The surface that this nanobody covers on its target, a bacterial DUF427 domain-containing protein, is made of strands and neighboring loops. It is rich in aromatic side chains, mostly tyrosines, with acidic, basic and small polar residues among them.

Target sequence: MSDRPRKEPGPDHPITVTPTGQRVVVTVAGKVVADTNNALSLRESTYPAVQYVPLADVDRTLLERTGTRTYCPYKGEAGYYSIVVDDVTATDAIWEYAEPYDAVAQIKDHVAFYPDRVESIRIG

Starting nanobody (VHH): QLQLVESGGGLVQAGGSMRLSCAASGTITYYDIGWHRQAPGKQRELVAKIYDTVTNYDDSVKGRFTISRDNTKNTVYLQMNSLKVEDTAVYYCAALQLPIGEYAYWGQGTQVTVSS

Here is the predicted structure of the unmutated complex.
Amino acid sequence: MSDRPRKEPGPDHPITVTPTGQRVVVTVAGKVVADTNNALSLRESTYPAVQYVPLADVDRTLLERTGTRTYCPYKGEAGYYSIVVDDVTATDAIWEYAEPYDAVAQIKDHVAFYPDRVESIRIG
Amino acid sequence: QLQLVESGGGLVQAGGSMRLSCAASGTITYYDIGWHRQAPGKQRELVAKIYDTVTNYDDSVKGRFTISRDNTKNTVYLQMNSLKVEDTAVYYCAALQLPIGEYAYWGQGTQVTVSS
Repeated sequence: MSDRPRKEPGPDHPITVTPTGQRVVVTVAGKVVADTNNALSLRESTYPAVQYVPLADVDRTLLERTGTRTYCPYKGEAGYYSIVVDDVTATDAIWEYAEPYDAVAQIKDHVAFYPDRVESIRIG
Repeated sequence: QLQLVESGGGLVQAGGSMRLSCAASGTITYYDIGWHRQAPGKQRELVAKIYDTVTNYDDSVKGRFTISRDNTKNTVYLQMNSLKVEDTAVYYCAALQLPIGEYAYWGQGTQVTVSS
């Protein structure tokens, strides 16, 4: 079994997590999947900002947990959900760090969405 | 999922210019797209990257190379000016896959050869 590398954010790979401060609404196939005023914006290195939505503000009746896993040396292991609305499935459209590393502990109990796998992510 | 195809490489004299294109099979609006290069016997290195309007460059190409994108054509460009022999490499277009922060979607590469 290979060791999974673990890294700490720093000047070469900064990570910040701050309140988005605006309403965030996610839709799939005409349905509101998430609607929150409590999203977090995670900015990592030079990557696009990612909206992390409290899981409590997601319509979990539309979510189906999958077996997909990915690993980030800075954030930990991500699990995934598909979004199912009527006969439309957005496969693995949501990721979640259930046990995030300390540097990003704030995203615990939050989920993020792939923008190209949902209908829209509206901010503001 | 996302497929990337590079074009525009070839032979060019030192001091010359060349533009590479990276055509994507779908929308690139939400992707961090990078141009990488690999000279024979060397490790692949990131040269330039873009997401939305934000660009970053390796110091060795700063001021000479410009990365840009056209979202209506799902295409990313690398304009290379003042080319040097050390710019000779296979150039690859790649898209960053979040949340892992690694380039996961790669093109086949296009050869750029700079002659003195």

All structures and binding changes described here come from computation, and none is measured at the bench. Residues are numbered sequentially along each chain, without an antibody numbering scheme. Every change is made in the binder, and each variant is compared with the parent sequence, meaning the best design up to that point. The starting design has no reliable modelled position on the target.

Glycine in place of Thr53 in CDR2, together with isoleucine in place of Leu98 in CDR3, is predicted to diminish binding. Neither the parent nor the variant docks convincingly, so there are no contacts to explain the difference. Both changes are dropped.

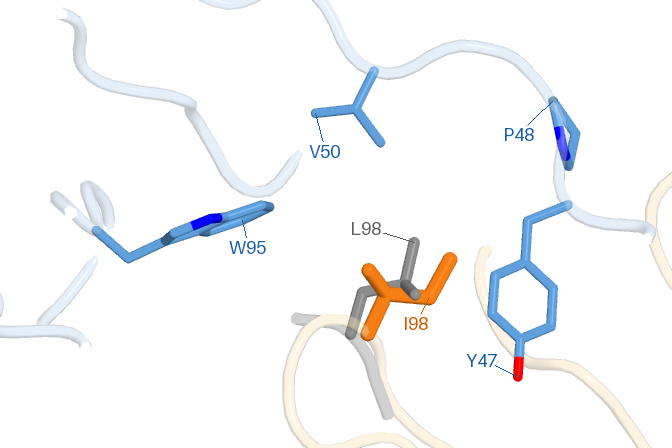
Isoleucine in place of Leu98, with the old side chain gray, the new one orange, and target residues Tyr47, Pro48, Val50 and Trp95 blue. Only one of the repeated predictions is pictured each time, with dashes for its possible hydrogen bonds; some don't hold up in repeat predictions, and the text doesn't count them.

With lysine in place of Pro99 in CDR3, predicted binding is reduced. A rigid ring gives way to a flexible, charged chain, but both placements are too uncertain to reveal a cause. Proline stays.

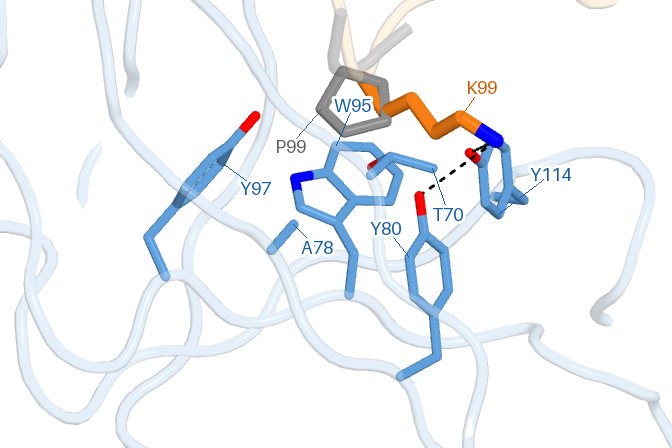
Lysine in place of Pro99, with the target's Tyr80, Trp95, Tyr97 and Tyr114.

Arginine in place of Gln97 in CDR3 is predicted to boost binding greatly. The binder now takes a defined position, with Arg97 lying against the target's Tyr114 and forming a salt bridge to its Asp116. Neutral glutamine cannot offer this charge pairing, which seems to outweigh any repulsion from the target's nearby Arg117. This variant becomes the parent sequence.

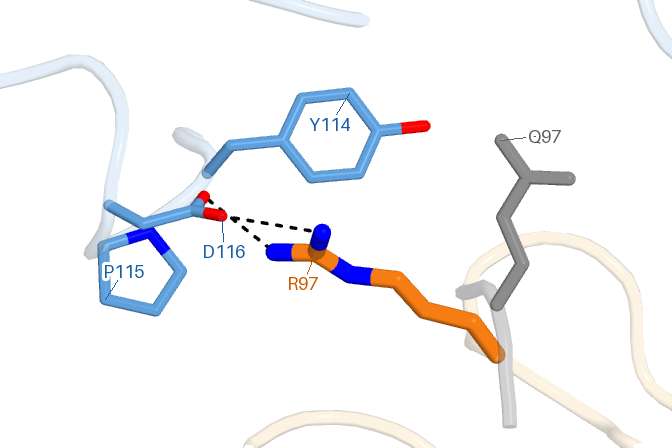
Arginine in place of Gln97, with the target's Tyr114, Pro115 and Asp116.

A variant with histidine in place of Lys49 in CDR2 and tyrosine in place of Gly101 in CDR3 scores far below the parent. Before the changes, Lys49 grazes the target's Ser45, Thr46 and Tyr47, and Gly101 just reaches its His13, Glu44, Cys72 and Tyr74. Afterward no dependable complex is predicted. Tyrosine may be too large for the space around glycine, though the histidine could also be responsible. Neither is kept.

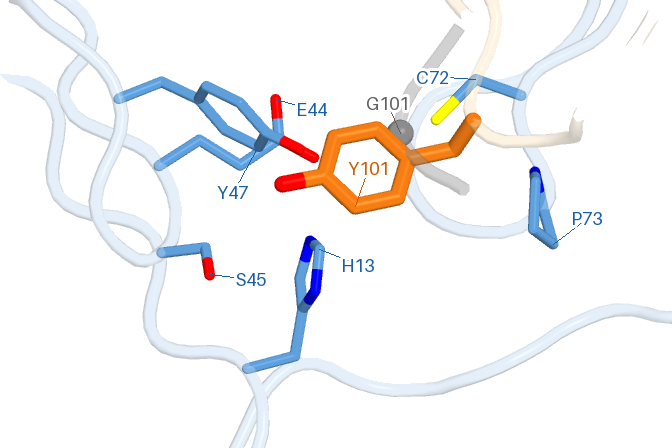
Tyrosine in place of Gly101, with the target's His13, Glu44, Tyr47 and Cys72.

Methionine in place of Tyr30 in CDR1, combined with threonine in place of Gly101 and aspartate in place of Glu102 in CDR3, is computed to be favorable. Where glycine makes only glancing contact, Thr101 hydrogen-bonds to the target's Glu44 and rests against that residue and target Tyr47. Met30 retains the tyrosine's contact with target Asp116 but gives up the one with Pro115. Asp102, like the glutamate, forms a salt bridge with target Lys7 and leans on target Pro73.

Elsewhere, binder Lys49 gains packing against target Thr46, as does binder Ile100 against target Tyr71, while binder Pro99 loses a backbone hydrogen bond to target Tyr97. Threonine's new contacts are a plausible source of the gain, but its effect is not isolated. All three changes are carried forward.

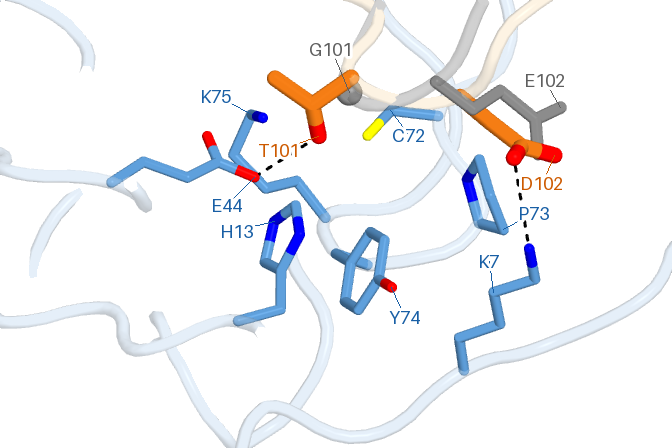
Threonine in place of Gly101 and aspartate in place of Glu102, with the target's Lys7, His13, Glu44 and Pro73.

Phenylalanine in place of Leu96 in CDR3 is predicted to diminish binding sharply. Leucine only brushes the target's Tyr47, so lost contact hardly explains why the variant has no settled position. The larger ring may disturb the shape of the loop. Leucine is retained.

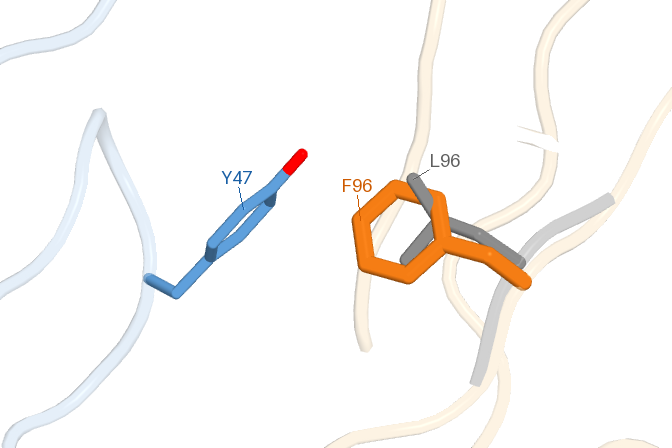
Phenylalanine in place of Leu96, with the target's Tyr47.

Aspartate in place of Thr101 is computed to be strongly unfavorable. Threonine's hydroxyl can donate a hydrogen bond to the target's Glu44, whereas aspartate would bring a negative charge up to that carboxylate. Such repulsion could explain why the binder is no longer placed reliably, and the change is discarded.

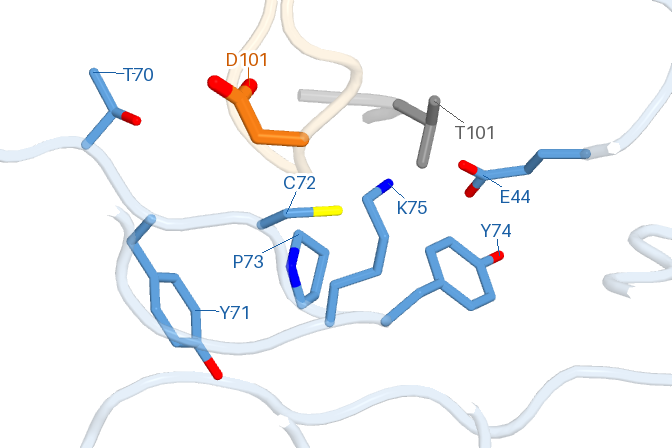
Aspartate in place of Thr101, overlaid on the parent's pose, with the target's Glu44, Cys72, Tyr74 and Lys75.

With leucine in place of Pro99, predicted binding is greatly reduced. Proline nestles against the target's Trp95, Tyr97 and Tyr114, and its backbone hydrogen-bonds to target Lys75. Leucine is also nonpolar but yields no convincing complex, which suggests that proline's compact ring and restricted backbone matter here. The parent sequence stands.

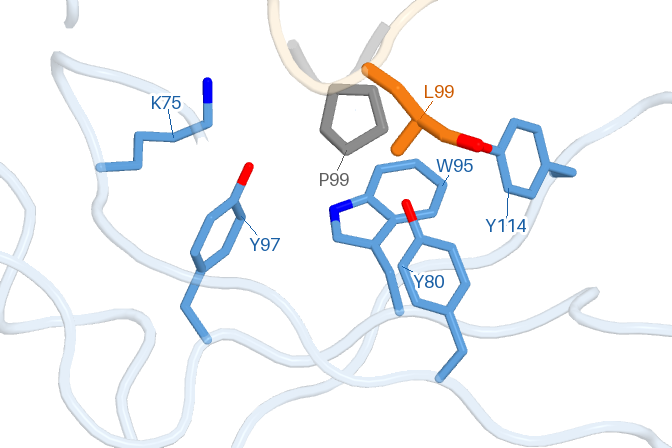
Leucine in place of Pro99, with the target's Lys75, Trp95, Tyr97 and Tyr114.

Leucine in place of Arg97 scores far below the parent. An uncharged side chain cannot keep the salt bridge to the target's Asp116, a likely reason that the docking becomes uncertain. Ending the like-charge approach to target Arg117 apparently does not compensate, and arginine stays.

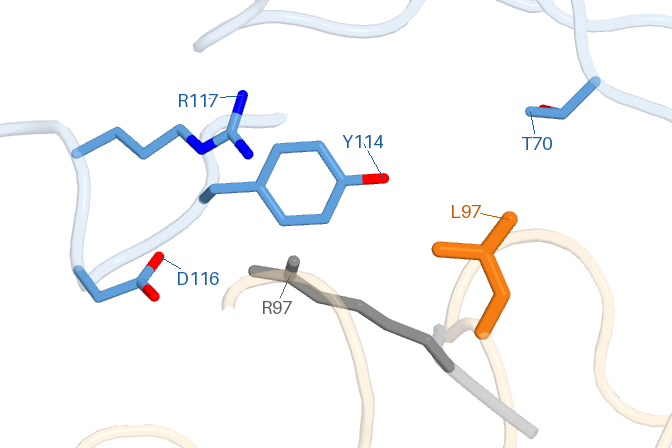
Leucine in place of Arg97, with the target's Tyr114, Asp116 and Arg117.

Tyrosine in place of both Arg97 and Pro99 is predicted to diminish binding severely. The variant gives up the charge that pairs with target Asp116 and the proline that fits the target's aromatic cluster, and it finds no clear binding position. Either loss might suffice, and neither change is adopted.

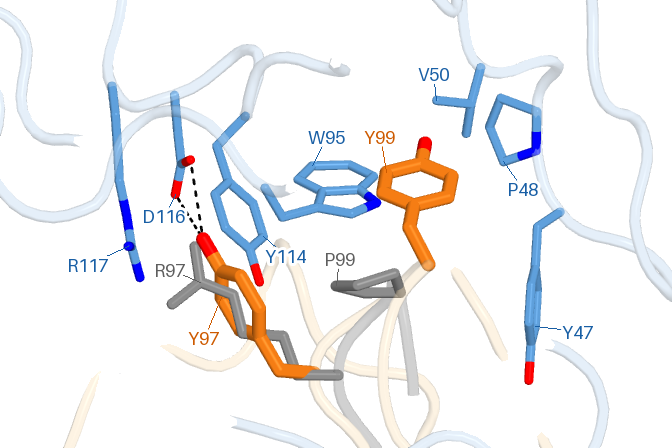
Tyrosine in place of Arg97 and Pro99, with the target's Trp95, Tyr114, Asp116 and Arg117.

Pairing tryptophan in place of Met30 with isoleucine in place of Arg97 is computed to be highly unfavorable. Both parent residues meet the target's Asp116, methionine by packing and arginine by charge, while the variant's contacts cannot be assigned. The result resembles that for leucine at binder position 97, so it says little about tryptophan. The pair is set aside.

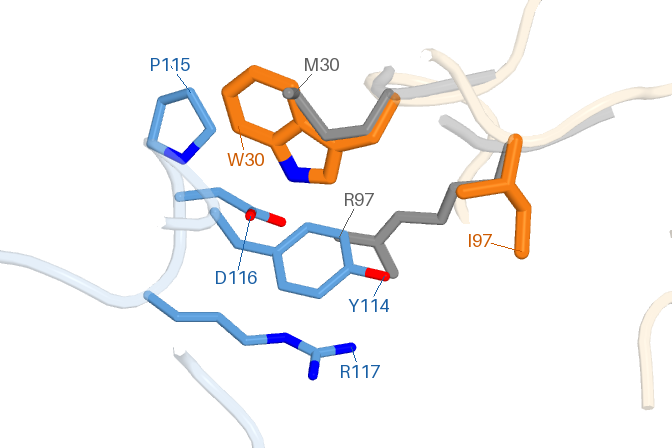
Tryptophan in place of Met30 and isoleucine in place of Arg97, overlaid on the parent's pose, with target residues Tyr114 through Arg117.

With glutamine in place of Arg97 and aspartate in place of Thr101, predicted binding is much reduced. The parent's links to target Asp116 and Glu44 are both affected, and no trustworthy arrangement remains. This agrees with the separate comparisons at each position, and the parent is kept.

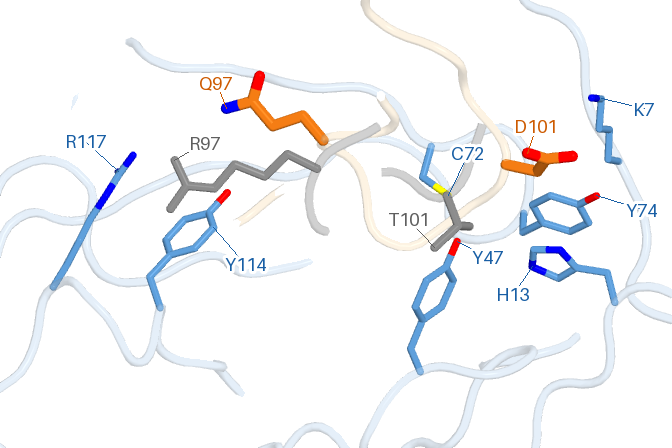
Glutamine in place of Arg97 and aspartate in place of Thr101, overlaid on the parent's pose, with the target's His13, Tyr47, Tyr114 and Arg117.

Valine in place of Ile100 and glutamine in place of Ala104, both in CDR3, together score above the parent. The smaller valine keeps isoleucine's packing against the target's Thr70 and Tyr71, and binder position 104 has no consistent target contact before or after. Binder Thr101 gains a hydrogen bond to target His13, perhaps because the loop settles a little differently. Neither change can be credited alone, and both enter the parent sequence.

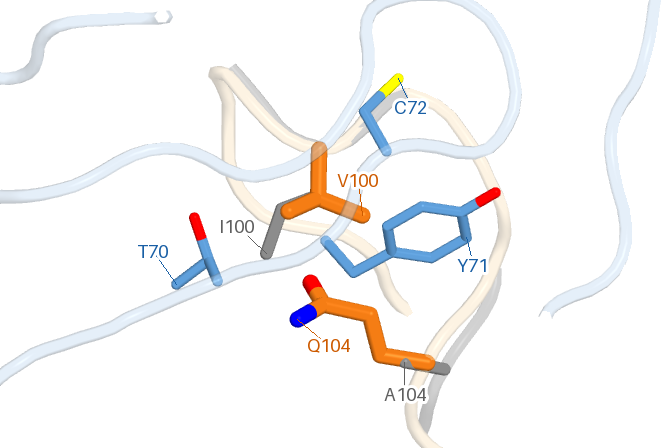
Valine in place of Ile100 and glutamine in place of Ala104, with the target's Thr70, Tyr71 and Cys72.

Valine in place of Asp32 in CDR1, along with tyrosine in place of Asp102, is predicted to diminish binding greatly. In the parent, Asp32 lies against the target's Tyr47 and hydrogen-bonds to it, while Asp102 pairs with target Lys7. Valine's side chain cannot hydrogen-bond and tyrosine lacks the charge, so either could account for the poorly defined complex. Both aspartates remain.

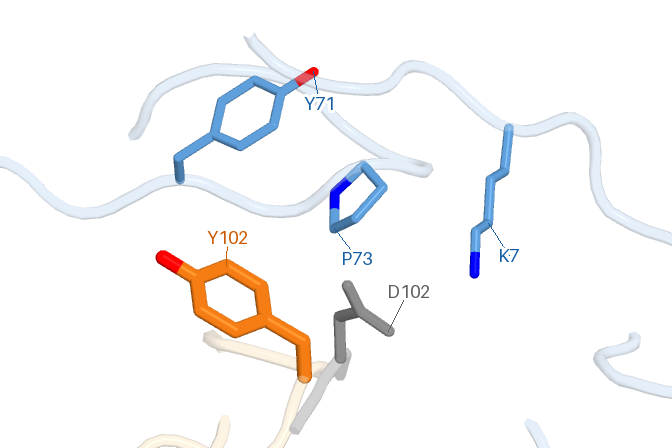
Tyrosine in place of Asp102, with the target's Lys7, Tyr71 and Pro73.

With glutamate in place of Asp102, predicted binding is essentially unchanged. Either acid forms the salt bridge to target Lys7 and sits against target Pro73, so side-chain length seems to matter little between these two. Binder Met30 picks up contact with target Pro115 without evident benefit. The parent keeps aspartate.

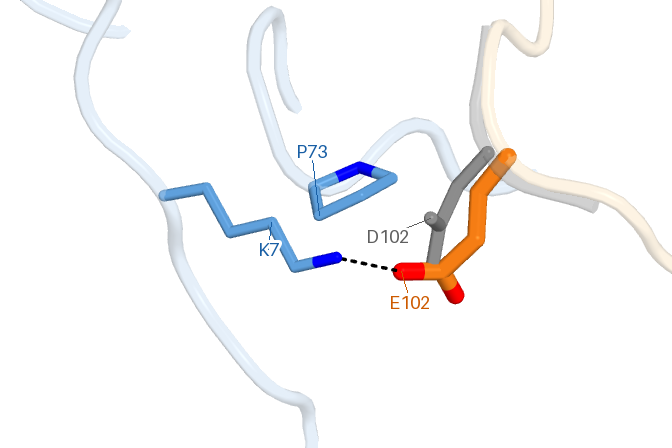
Glutamate in place of Asp102, with the target's Lys7 and Pro73.

The variant carrying isoleucine in place of Leu96 and leucine in place of Val100 scores far below the parent. Light contact between Leu96 and target Tyr47, and the packing of Val100 against target Thr70 and Tyr71, give way to an unreliable placement. Both changes move a side-chain branch point, which may alter the loop's conformation, but their effects cannot be separated. Neither is carried forward.

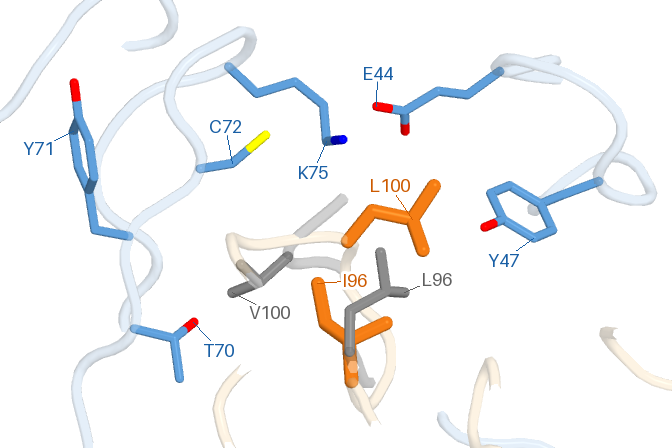
Isoleucine in place of Leu96 and leucine in place of Val100, with the target's Tyr47, Thr70 and Tyr71.

Tryptophan in place of Arg97 is computed to be unfavorable. The salt bridge to target Asp116 disappears, but the binder holds a defined position, with the indole ring against the target's Tyr114 and Arg117. A broad aromatic face can suit both a tyrosine and an arginine neighbor, so it may recover part of the loss in a way that leucine cannot. Arginine is retained.

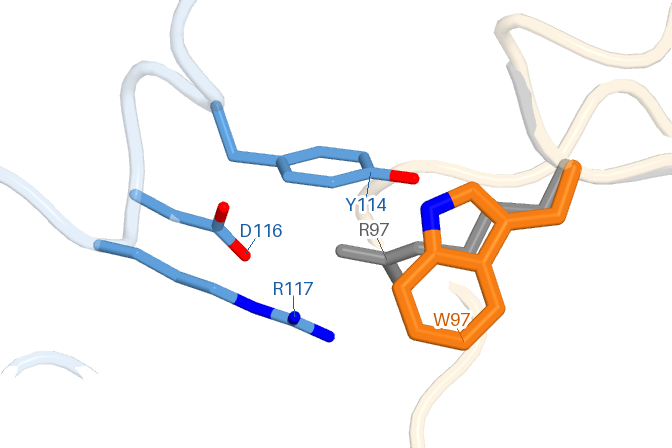
Tryptophan in place of Arg97, with the target's Tyr114, Asp116 and Arg117.

With isoleucine in place of both Asp32 and Leu98, predicted binding is sharply reduced. Both parent residues press against the target's Tyr47, Asp32 also hydrogen-bonds to it, and the Leu98 backbone hydrogen-bonds to target Tyr114. The variant has no credible docking, possibly through loss of the polar partner for Tyr47 or through added branching beside the CDR3 backbone. It is discarded.

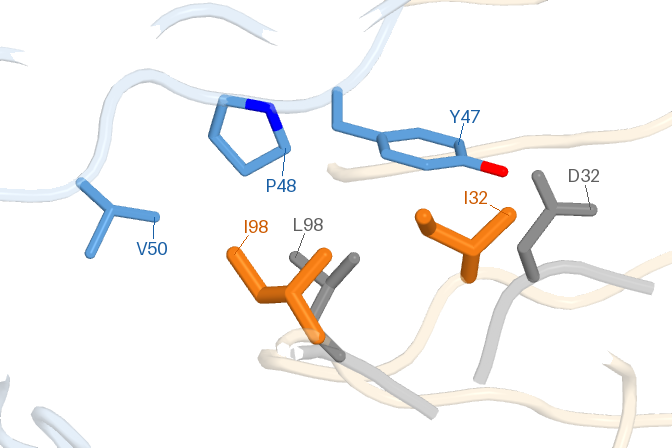
Isoleucine in place of Asp32 and Leu98, with the target's Tyr47, Pro48 and Val50.

Glutamine in place of Arg97, serine in place of Pro99 and tryptophan in place of Thr101 are together computed to be strongly unfavorable. They remove the side chains that pair with target Asp116, fit its aromatic cluster, and hydrogen-bond to its His13 and Glu44. No definite complex emerges, and the loss cannot be assigned to one change. The parent sequence stands.

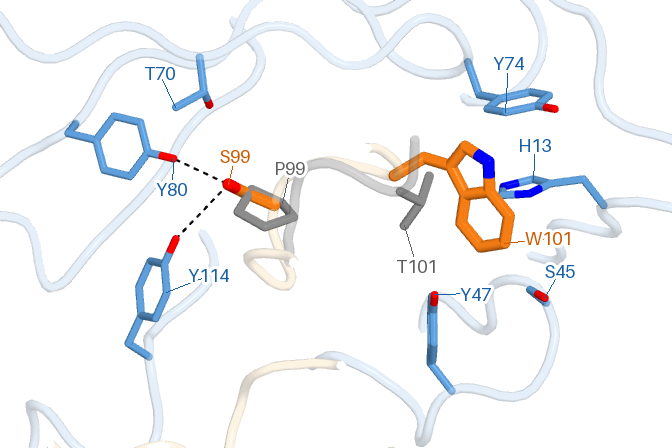
Serine in place of Pro99 and tryptophan in place of Thr101, with the target's His13, Tyr47, Tyr74 and Tyr114.

The best design overall carries Met30, Arg97, Val100, Thr101, Asp102 and Gln104 as its differences from the start. Its predicted binding is greatly improved, and its interface is modelled with confidence.

Final sequence: QLQLVESGGGLVQAGGSMRLSCAASGTITMYDIGWHRQAPGKQRELVAKIYDTVTNYDDSVKGRFTISRDNTKNTVYLQMNSLKVEDTAVYYCAALRLPVTDYQYWGQGTQVTVSS

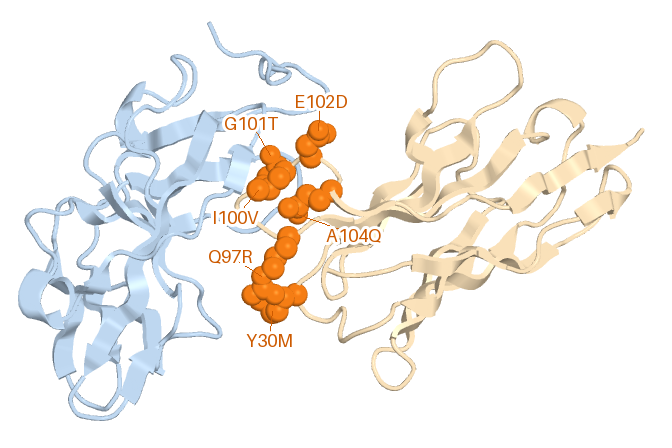
The whole final complex, with the target pale blue, the binder pale orange, and side chains that differ from the start as orange spheres.

Against this target, the predictions favor an interface carried by binder CDR3 positions 97 to 102, with opposite charges at the ends: arginine at 97 for the target's Asp116, and either acid at 102 for its Lys7. Between them, they favor leucine at 98 against target Tyr47, proline at 99 against target Trp95, Tyr97 and Tyr114, and valine or isoleucine at 100 against target Thr70 and Tyr71. At 101 the preferred residue is threonine, small and able to hydrogen-bond with target His13 and Glu44.

The other binder loops support this stretch in the model. Asp32 hydrogen-bonds to target Tyr47, and Lys49 to target Ser45 and Thr46, so these polar side chains look worth keeping, although neither is changed alone. Binder Tyr51 covers target Tyr47 and Pro48, binder Asn56 meets target Thr46, and binder Met30 rests against target Asp116.

The predictions argue against removing the binder's positive charge at 97, replacing its proline at 99, or putting aspartate at 101 or phenylalanine at 96. Large aromatics at 101, nonpolar residues at 32 and shifted branching at 96, 98 or 100 also appear unfavorable, though that evidence comes only from combined changes.